Client: The target is a STAS domain-containing protein from Streptomyces: MDRENIGSATPARLRVEVRTVDEEIELLAPVGELDHHTSELLRAPLDDALEAGRSRLVVDCSGLEFCDSTGLNVLLGARLGAEAAGGGVHLVGMRPAVARVFQITGADAVFTVHETLATALPA

The starting minibinder is: NNLEEEIKIIEIQIEILEREEIIAQERLQELEEQFDDDDDEEVEKLKKIIIELIEMVREQIKKLKKKRKKVKKKLKKKKKKKKKKKKKKKKYHN

Predicted complex (target, then binder):
């Protein structure tokens, strides 16, 4: 029996779909708004994937509507962990508003960014 | 070797964060030079995002540098104990 966290913000603002692609690759699809209220909903499965031995984290941002400094920091932390494991973080399908936040902060220079999921996954 | 690998990982993490800090500082400066008043709400939101990111990155770097210092101290103690143990073993075998 799974225990739900009291005071979770999951239902309305952010959910994260997680799929293990293979032994090295985890796909995570945040849907909604990534900010200081919701950041743990993405941080936790990123950490879990790294602890499980995934070194390549593919984050499908196509459903991501908003990202602030806390959201950027979550993704940066995931990059630190993935690089330590010999892999990296791949961001896919950012909408213009989120892409602008990455561009203006310079965060796009520290991630591998793809327009489509197909280019982020092995053939 | 575990401690040496840990130091190497920490140094990689510091390098990544220091690079992001430099880039973010440069982008903030560019925004401040191009839009140096507060009449644009969107520009002010972007500045706030960059400032908050810089602050978080700086805190993470500080924590990692403290962790690196602690791990280096543990490595130094481990090497000293190993060297002392080798000396005792050699003395008793002579």
């Amino acid at each position: 029996m799974d225990r739900e966290n009291i005071g979770s913000a999951t239902p309305a603002r952010l959910r994260v779909e997680v799929r293990t692609v293979d032994e090295e690759i985890e796909l995570l699809a945040p849907v909604g708004e990534l900010d200081h209220h919701t950041s743990e909903l993405l941080r936790a499965p990123l950490d879990d994937a790294l602890e499980a031995g995934r070194s390549r984290l593919v984050v499908d941002c196509s459903g991501l509507e908003f990202c602030d400094s806390t959201g950027l920091n979550v993704l940066l932390g995931a990059r630190l962990g993935a690089e330590a494991a010999g892999g990296g973080v791949h961001l896919v399908g950012m909408r213009p508003a989120v892409a602008r936040v990455f561009q203006i902060t310079g965060a796009d220079a520290v991630f591998t960014v793809h327009e489509t999921l197909a280019t982020a996954l092995p053939a | 070797n575990n401690l040496e690998e840990e130091i190497k990982i920490i140094e990689i993490q510091i390098e990544i964060l220091e690079r992001e800090e430099i880039i973010a500082q440069e982008r903030l400066q560019e925004l401040e030079e191009q839009f140096d008043d507060d009449d644009d709400e969107e520009v002010e939101k972007l500045k706030k995002i960059i400032i908050e990111l810089i602050e978080m990155v700086r805190e993470q770097i500080k924590k990692l540098k403290k962790k690196r210092k602690k791990v280096k101290k543990k490595l130094k103690k481990k090497k000293k104990k190993k060297k002392k143990k080798k000396k005792k073993k050699k003395k008793y075998h002579n």

Consultant: Every structure and every effect on binding here comes from computation, not from experiment.

Client: As a first step, do the binder mutations I9Y and Q60H bring about stronger binding?

Consultant: No, predicted binding weakens. I9, on the binder's first helix, rests against target A84, and Q60, on the second, hydrogen-bonds to target N73. Either new ring might fit poorly, but the variant's placement is too uncertain to tell. The starting design remains the parent sequence.

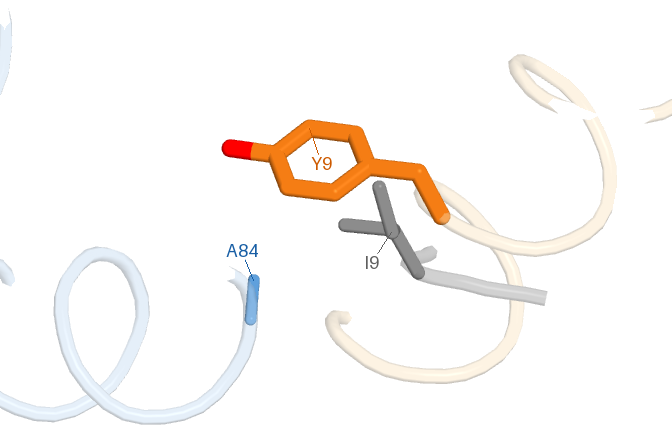
I9Y near target A84, with the old side chain gray, the new one orange and target residues blue. The close-ups each come from a single predicted structure, whose polar contacts are dashed; the text follows the consensus of the predictions, so the two can differ.

Client: Should I expect I23A to leave binding intact, or change it?

Consultant: Expect a change for the worse. I23, in the first helix, lies against target G106. Glycine has no side chain, so alanine may be too short to reach it, though the variant has no reliable modelled position.

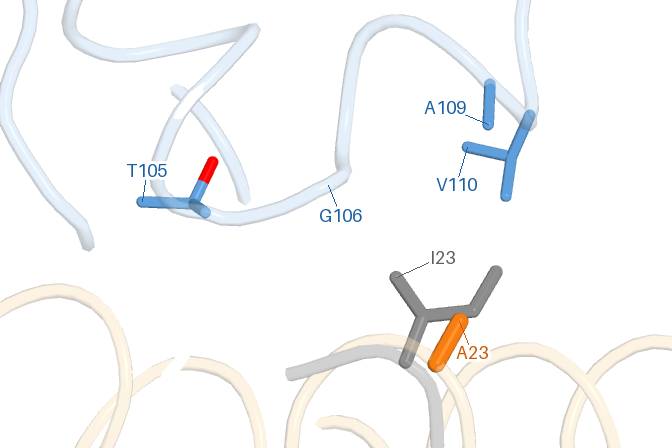
I23A beside target T105, G106, A109 and V110.

Client: Do Q13H and E52D leave affinity intact?

Consultant: No, predicted affinity drops. Q13 touches target L80, while E52, on the second helix, hydrogen-bonds to target S69. The shorter aspartate might miss that bond, but the new contacts are uncertain and neither mutation can be singled out.

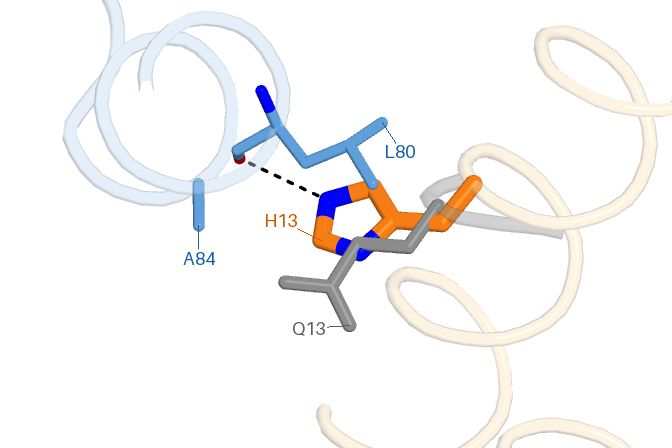
Q13H beside target L80 and A84.

Client: Does I23L give stronger binding than the parent sequence?

Consultant: No, computed binding weakens, and the complex is not modelled reliably. Leucine keeps isoleucine's size and hydrophobicity but branches differently, so shape may matter against target G106, at least in this parent sequence.

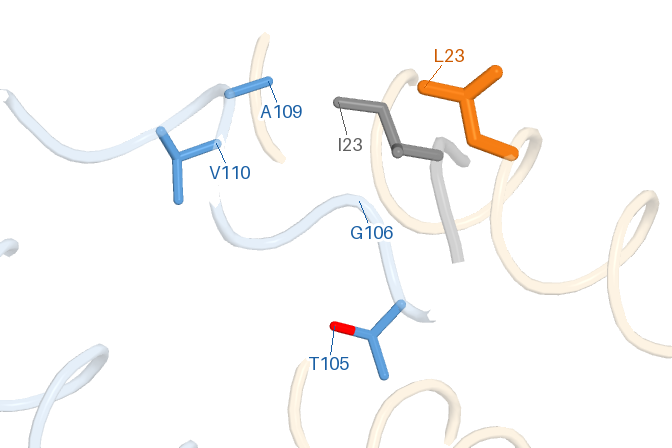
I23L beside target T105, G106, A109 and V110.

Client: Should I expect E20M with I50Y to change binding?

Consultant: Yes, for the worse, by prediction. E20 contacts target L76, and I50, on the second helix, sits against target I104 and T105. One mutation removes a charge and the other adds bulk, but without a dependable structure the cause stays open.

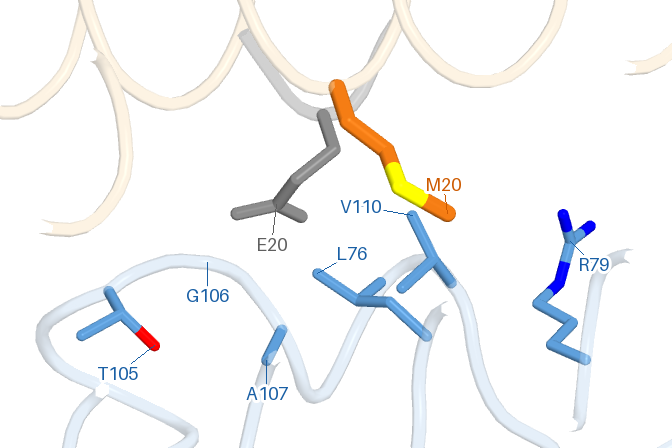
E20M among target L76, R79, T105, G106, A107 and V110.

Client: Does affinity stay intact with R27F and L53I?

Consultant: No, predicted affinity drops sharply. R27 hydrogen-bonds to the backbone of target Q103 and leans on I104 and G106, while binder L53 meets target L72. Phenylalanine cannot donate that bond, and isoleucine reshapes a hydrophobic contact. Either could matter, as the variant's placement is unresolved.

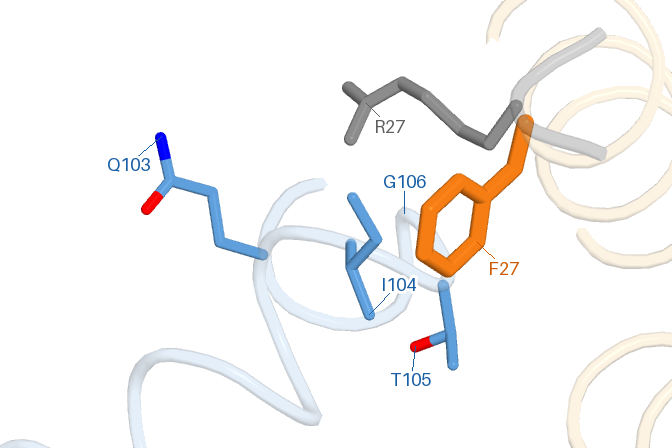
R27F, laid onto the earlier design's pose, near target Q103, I104, T105 and G106.

Client: Does E33A strengthen binding?

Consultant: No, predicted binding roughly matches the reference. Neither glutamate nor alanine makes lasting contact with the target from this first-helix position, which probably explains the tolerance. The parent sequence is still the starting design.

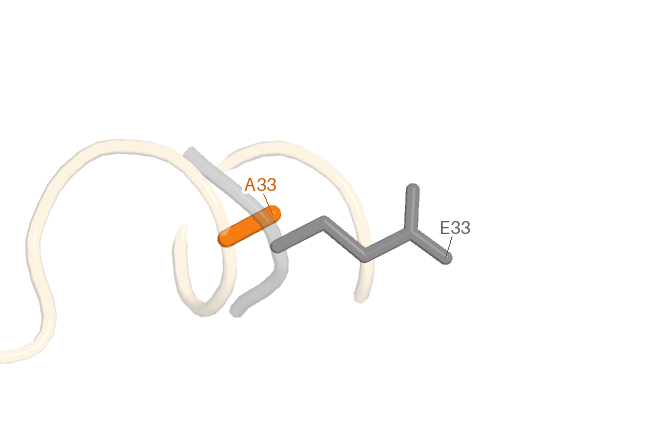
E33A, with no target residue close enough to draw.

Client: Should I expect R27K to leave binding intact, or change it?

Consultant: Expect a change for the better. Lysine keeps the positive charge and the contacts with target I104 and G106, but gives up the hydrogen bond to Q103. That bond therefore seems dispensable, although the contacts do not explain the gain. R27K joins the parent sequence.

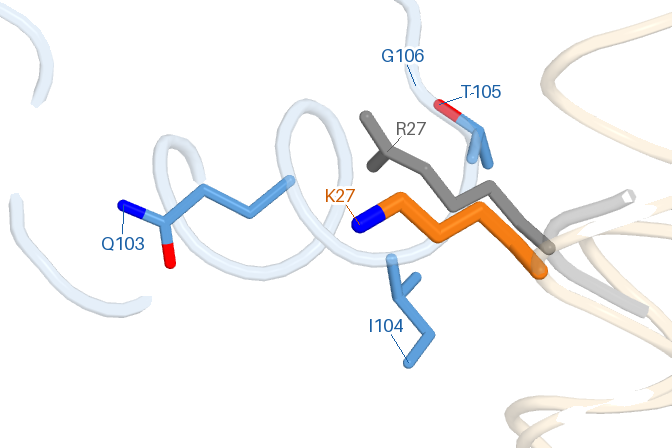
R27K beside target Q103, I104, T105 and G106.

Client: Does I16Y leave affinity intact?

Consultant: No, computed affinity falls steeply. I16, in the first helix, nestles against target R79, L80 and E83. A large aromatic ring plausibly overfills that space, though no trustworthy arrangement emerges for the variant.

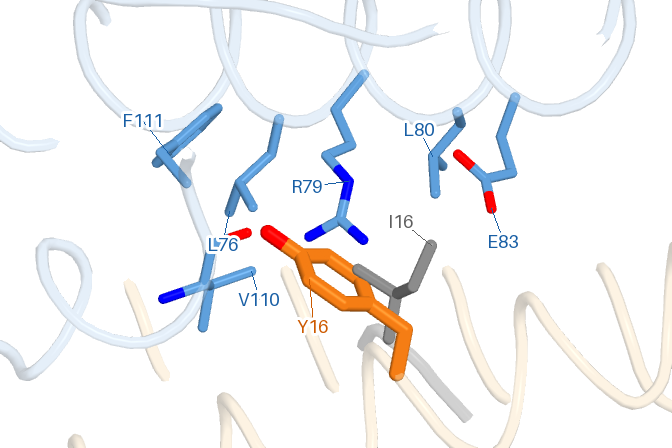
I16Y, laid onto the earlier design's pose, among target L76, R79, L80, E83, V110 and F111.

Client: Does E20N bring about stronger binding?

Consultant: No, predicted binding weakens. In the current parent sequence, E20 hydrogen-bonds to the backbone of target A107 and touches both A107 and V110. Asparagine retains only V110. Binder K27 gains contact with target T105, but binder R19 loses its hydrogen bond to the backbone of target A109. Glutamate's reach or charge may help seat this stretch of helix.

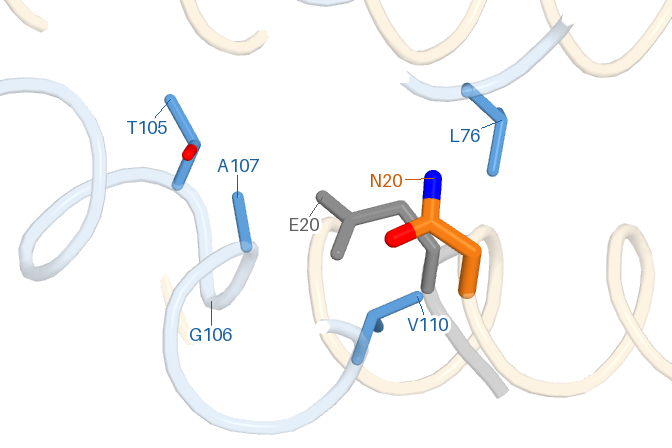
E20N among target L76, T105, G106, A107 and V110.

Client: Should I expect L46D and L64F to change binding?

Consultant: Yes, the prediction is much better. Both lie on the second helix. D46 keeps leucine's contact with target I104 and adds a salt bridge to the positively charged R100. F64 reaches the hydrophobic target L80, whereas L64 has no lasting contact. Binder I49 loses touch with target S69 and V101, which the gains apparently outweigh. This step cannot divide the credit, and both mutations enter the parent sequence.

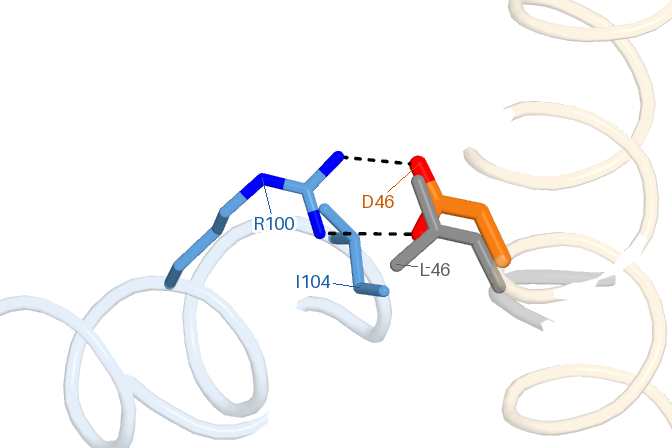
L46D beside target R100 and I104.

Client: Does I16T leave affinity intact?

Consultant: Yes, predicted affinity is about the same. Threonine keeps target L80 but lets go of R79 and E83. Binder E20 gains a salt bridge to target R79, perhaps compensating, while binder R19 loses its bond to target A109. Position 16 seems to accept shrinking more readily than growth. The parent sequence keeps isoleucine.

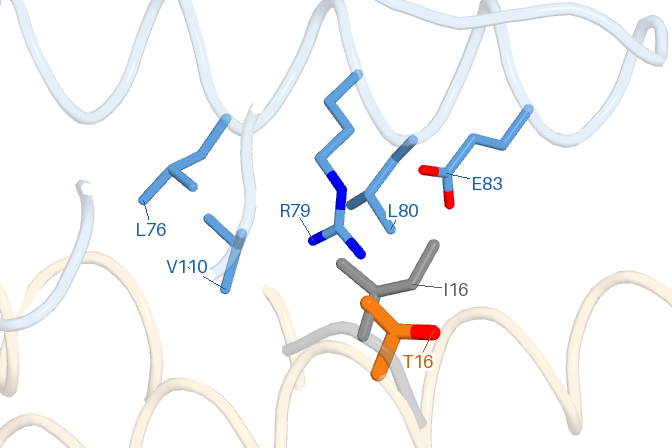
I16T among target L76, R79, L80, E83 and V110.

Client: Do E55S and K72R make binding stronger?

Consultant: No, computed binding is comparable to the reference. Neither second-helix position engages the target consistently, before or after, so there is probably little to gain or lose. Neither mutation is kept.

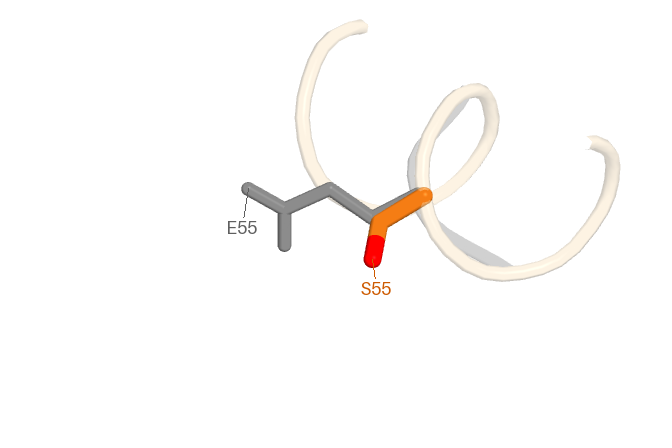
E55S, with no target residue close enough to draw.

Client: Should I expect L17V with M56S to leave binding intact, or change it?

Consultant: Expect it to be much worse. Binder L17 fits against target L76 and L80, and M56, on the second helix, spans target S69, T70 and N73. Shortening both likely strips packing from each helix, but the variant's position is uncertain and the effects cannot be separated.

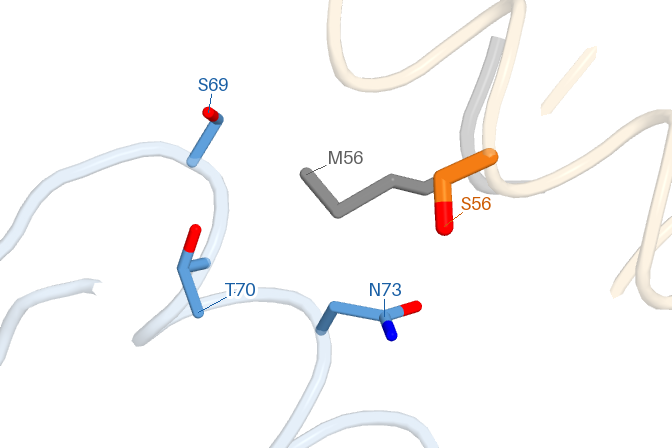
M56S, laid onto the earlier design's pose, near target S69, T70 and N73.

Client: Is affinity intact after M56D and K86G?

Consultant: No, predicted affinity falls a long way, again without a reliable structure. Binder K86 has no persistent target contact, so suspicion falls on replacing the long, flexible methionine with a short, charged group. That fits the previous step, though glycine could also destabilize the second helix.

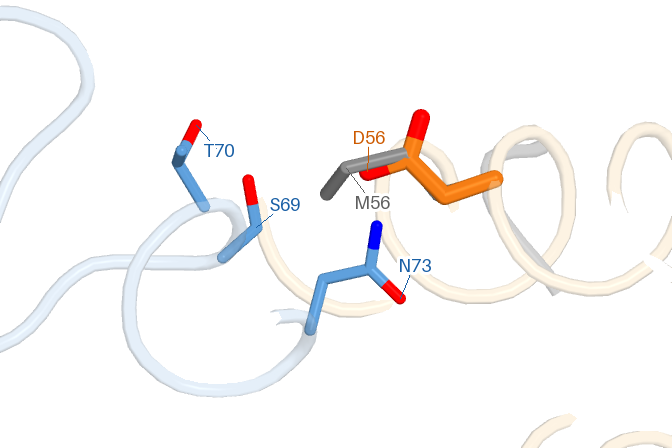
M56D beside target S69, T70 and N73.

Client: Do R19E and V57A bring about stronger binding?

Consultant: No, modelled binding weakens. Glutamate cannot donate R19's hydrogen bond to the backbone of target A109 and finds no replacement contact. A57 loses valine's faint touch on target L76. Binder E20 picks up L76, while binder M56 loses target T70. Both mutated positions disengage, so either may contribute.

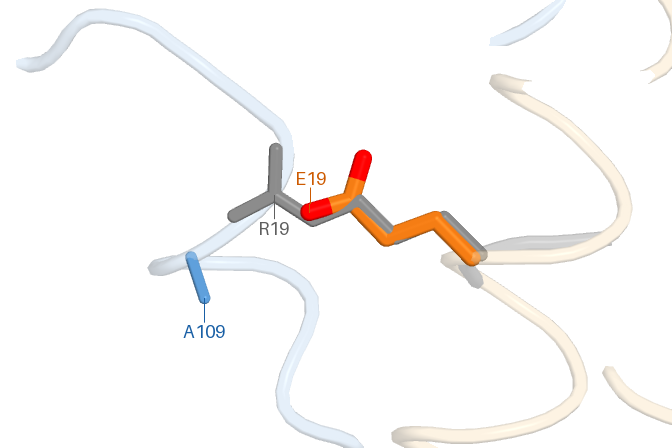
R19E near target A109.

Client: Should I expect R19L and I23L to change binding?

Consultant: Yes, for the better, by prediction. L19 trades the hydrogen bond to target A109 for hydrophobic contact with V110, and L23 still covers G106. Since I23L alone fares worse in the starting design, L19 may supply the gain, or the changed surroundings may now suit L23. Both enter the parent sequence.

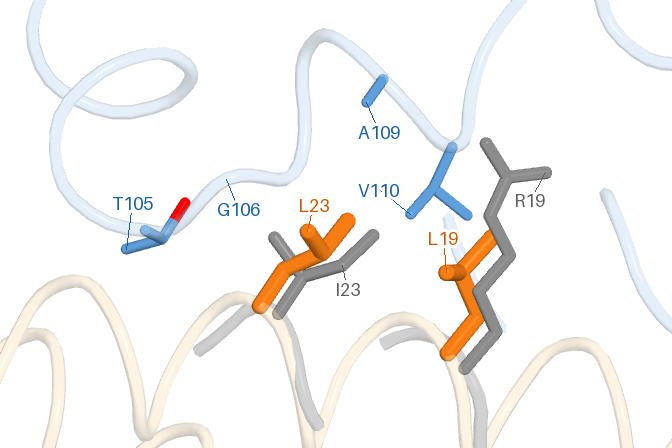
I23L and R19L beside target T105, G106, A109 and V110.

Client: Which design is best overall, and what does this target want?

Consultant: The best carries R19L, I23L, R27K, L46D and L64F. It has a confidently modelled interface and is predicted to bind far better than the start: NNLEEEIKIIEIQIEILELEEILAQEKLQELEEQFDDDDDEEVEKDKKIIIELIEMVREQIKKFKKKRKKVKKKLKKKKKKKKKKKKKKKKYHN

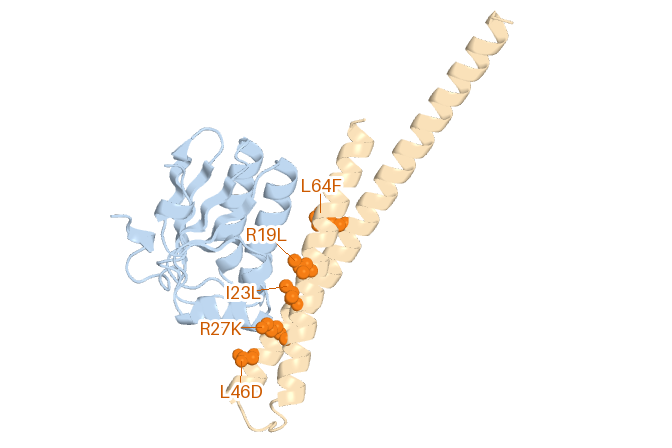
The final complex, with the target pale blue, the binder pale orange and side chains that differ from the start as orange spheres.

Consultant: The predictions favor two helices presenting mostly hydrophobic side chains. Binder L17, F64 and a modestly sized residue at 16 gather around target L80, along with Q13. Binder L19 covers target V110, L23 covers G106, and I50 and L53 together meet I104, T105 and L72. A long methionine at 56 appears suited to target S69, T70 and N73.

Among polar residues, they favor aspartate at 46 facing target R100, lysine over arginine at 27, glutamate at 20 near target A107, and keeping E52 bonded to target S69. They argue against a bulky ring at 16 and, less firmly because those mutations come in pairs, against short polar residues at 56 or an acid at 19. The substitutions at 33, 55 and 72, which make no lasting target contact, offer no predicted gain.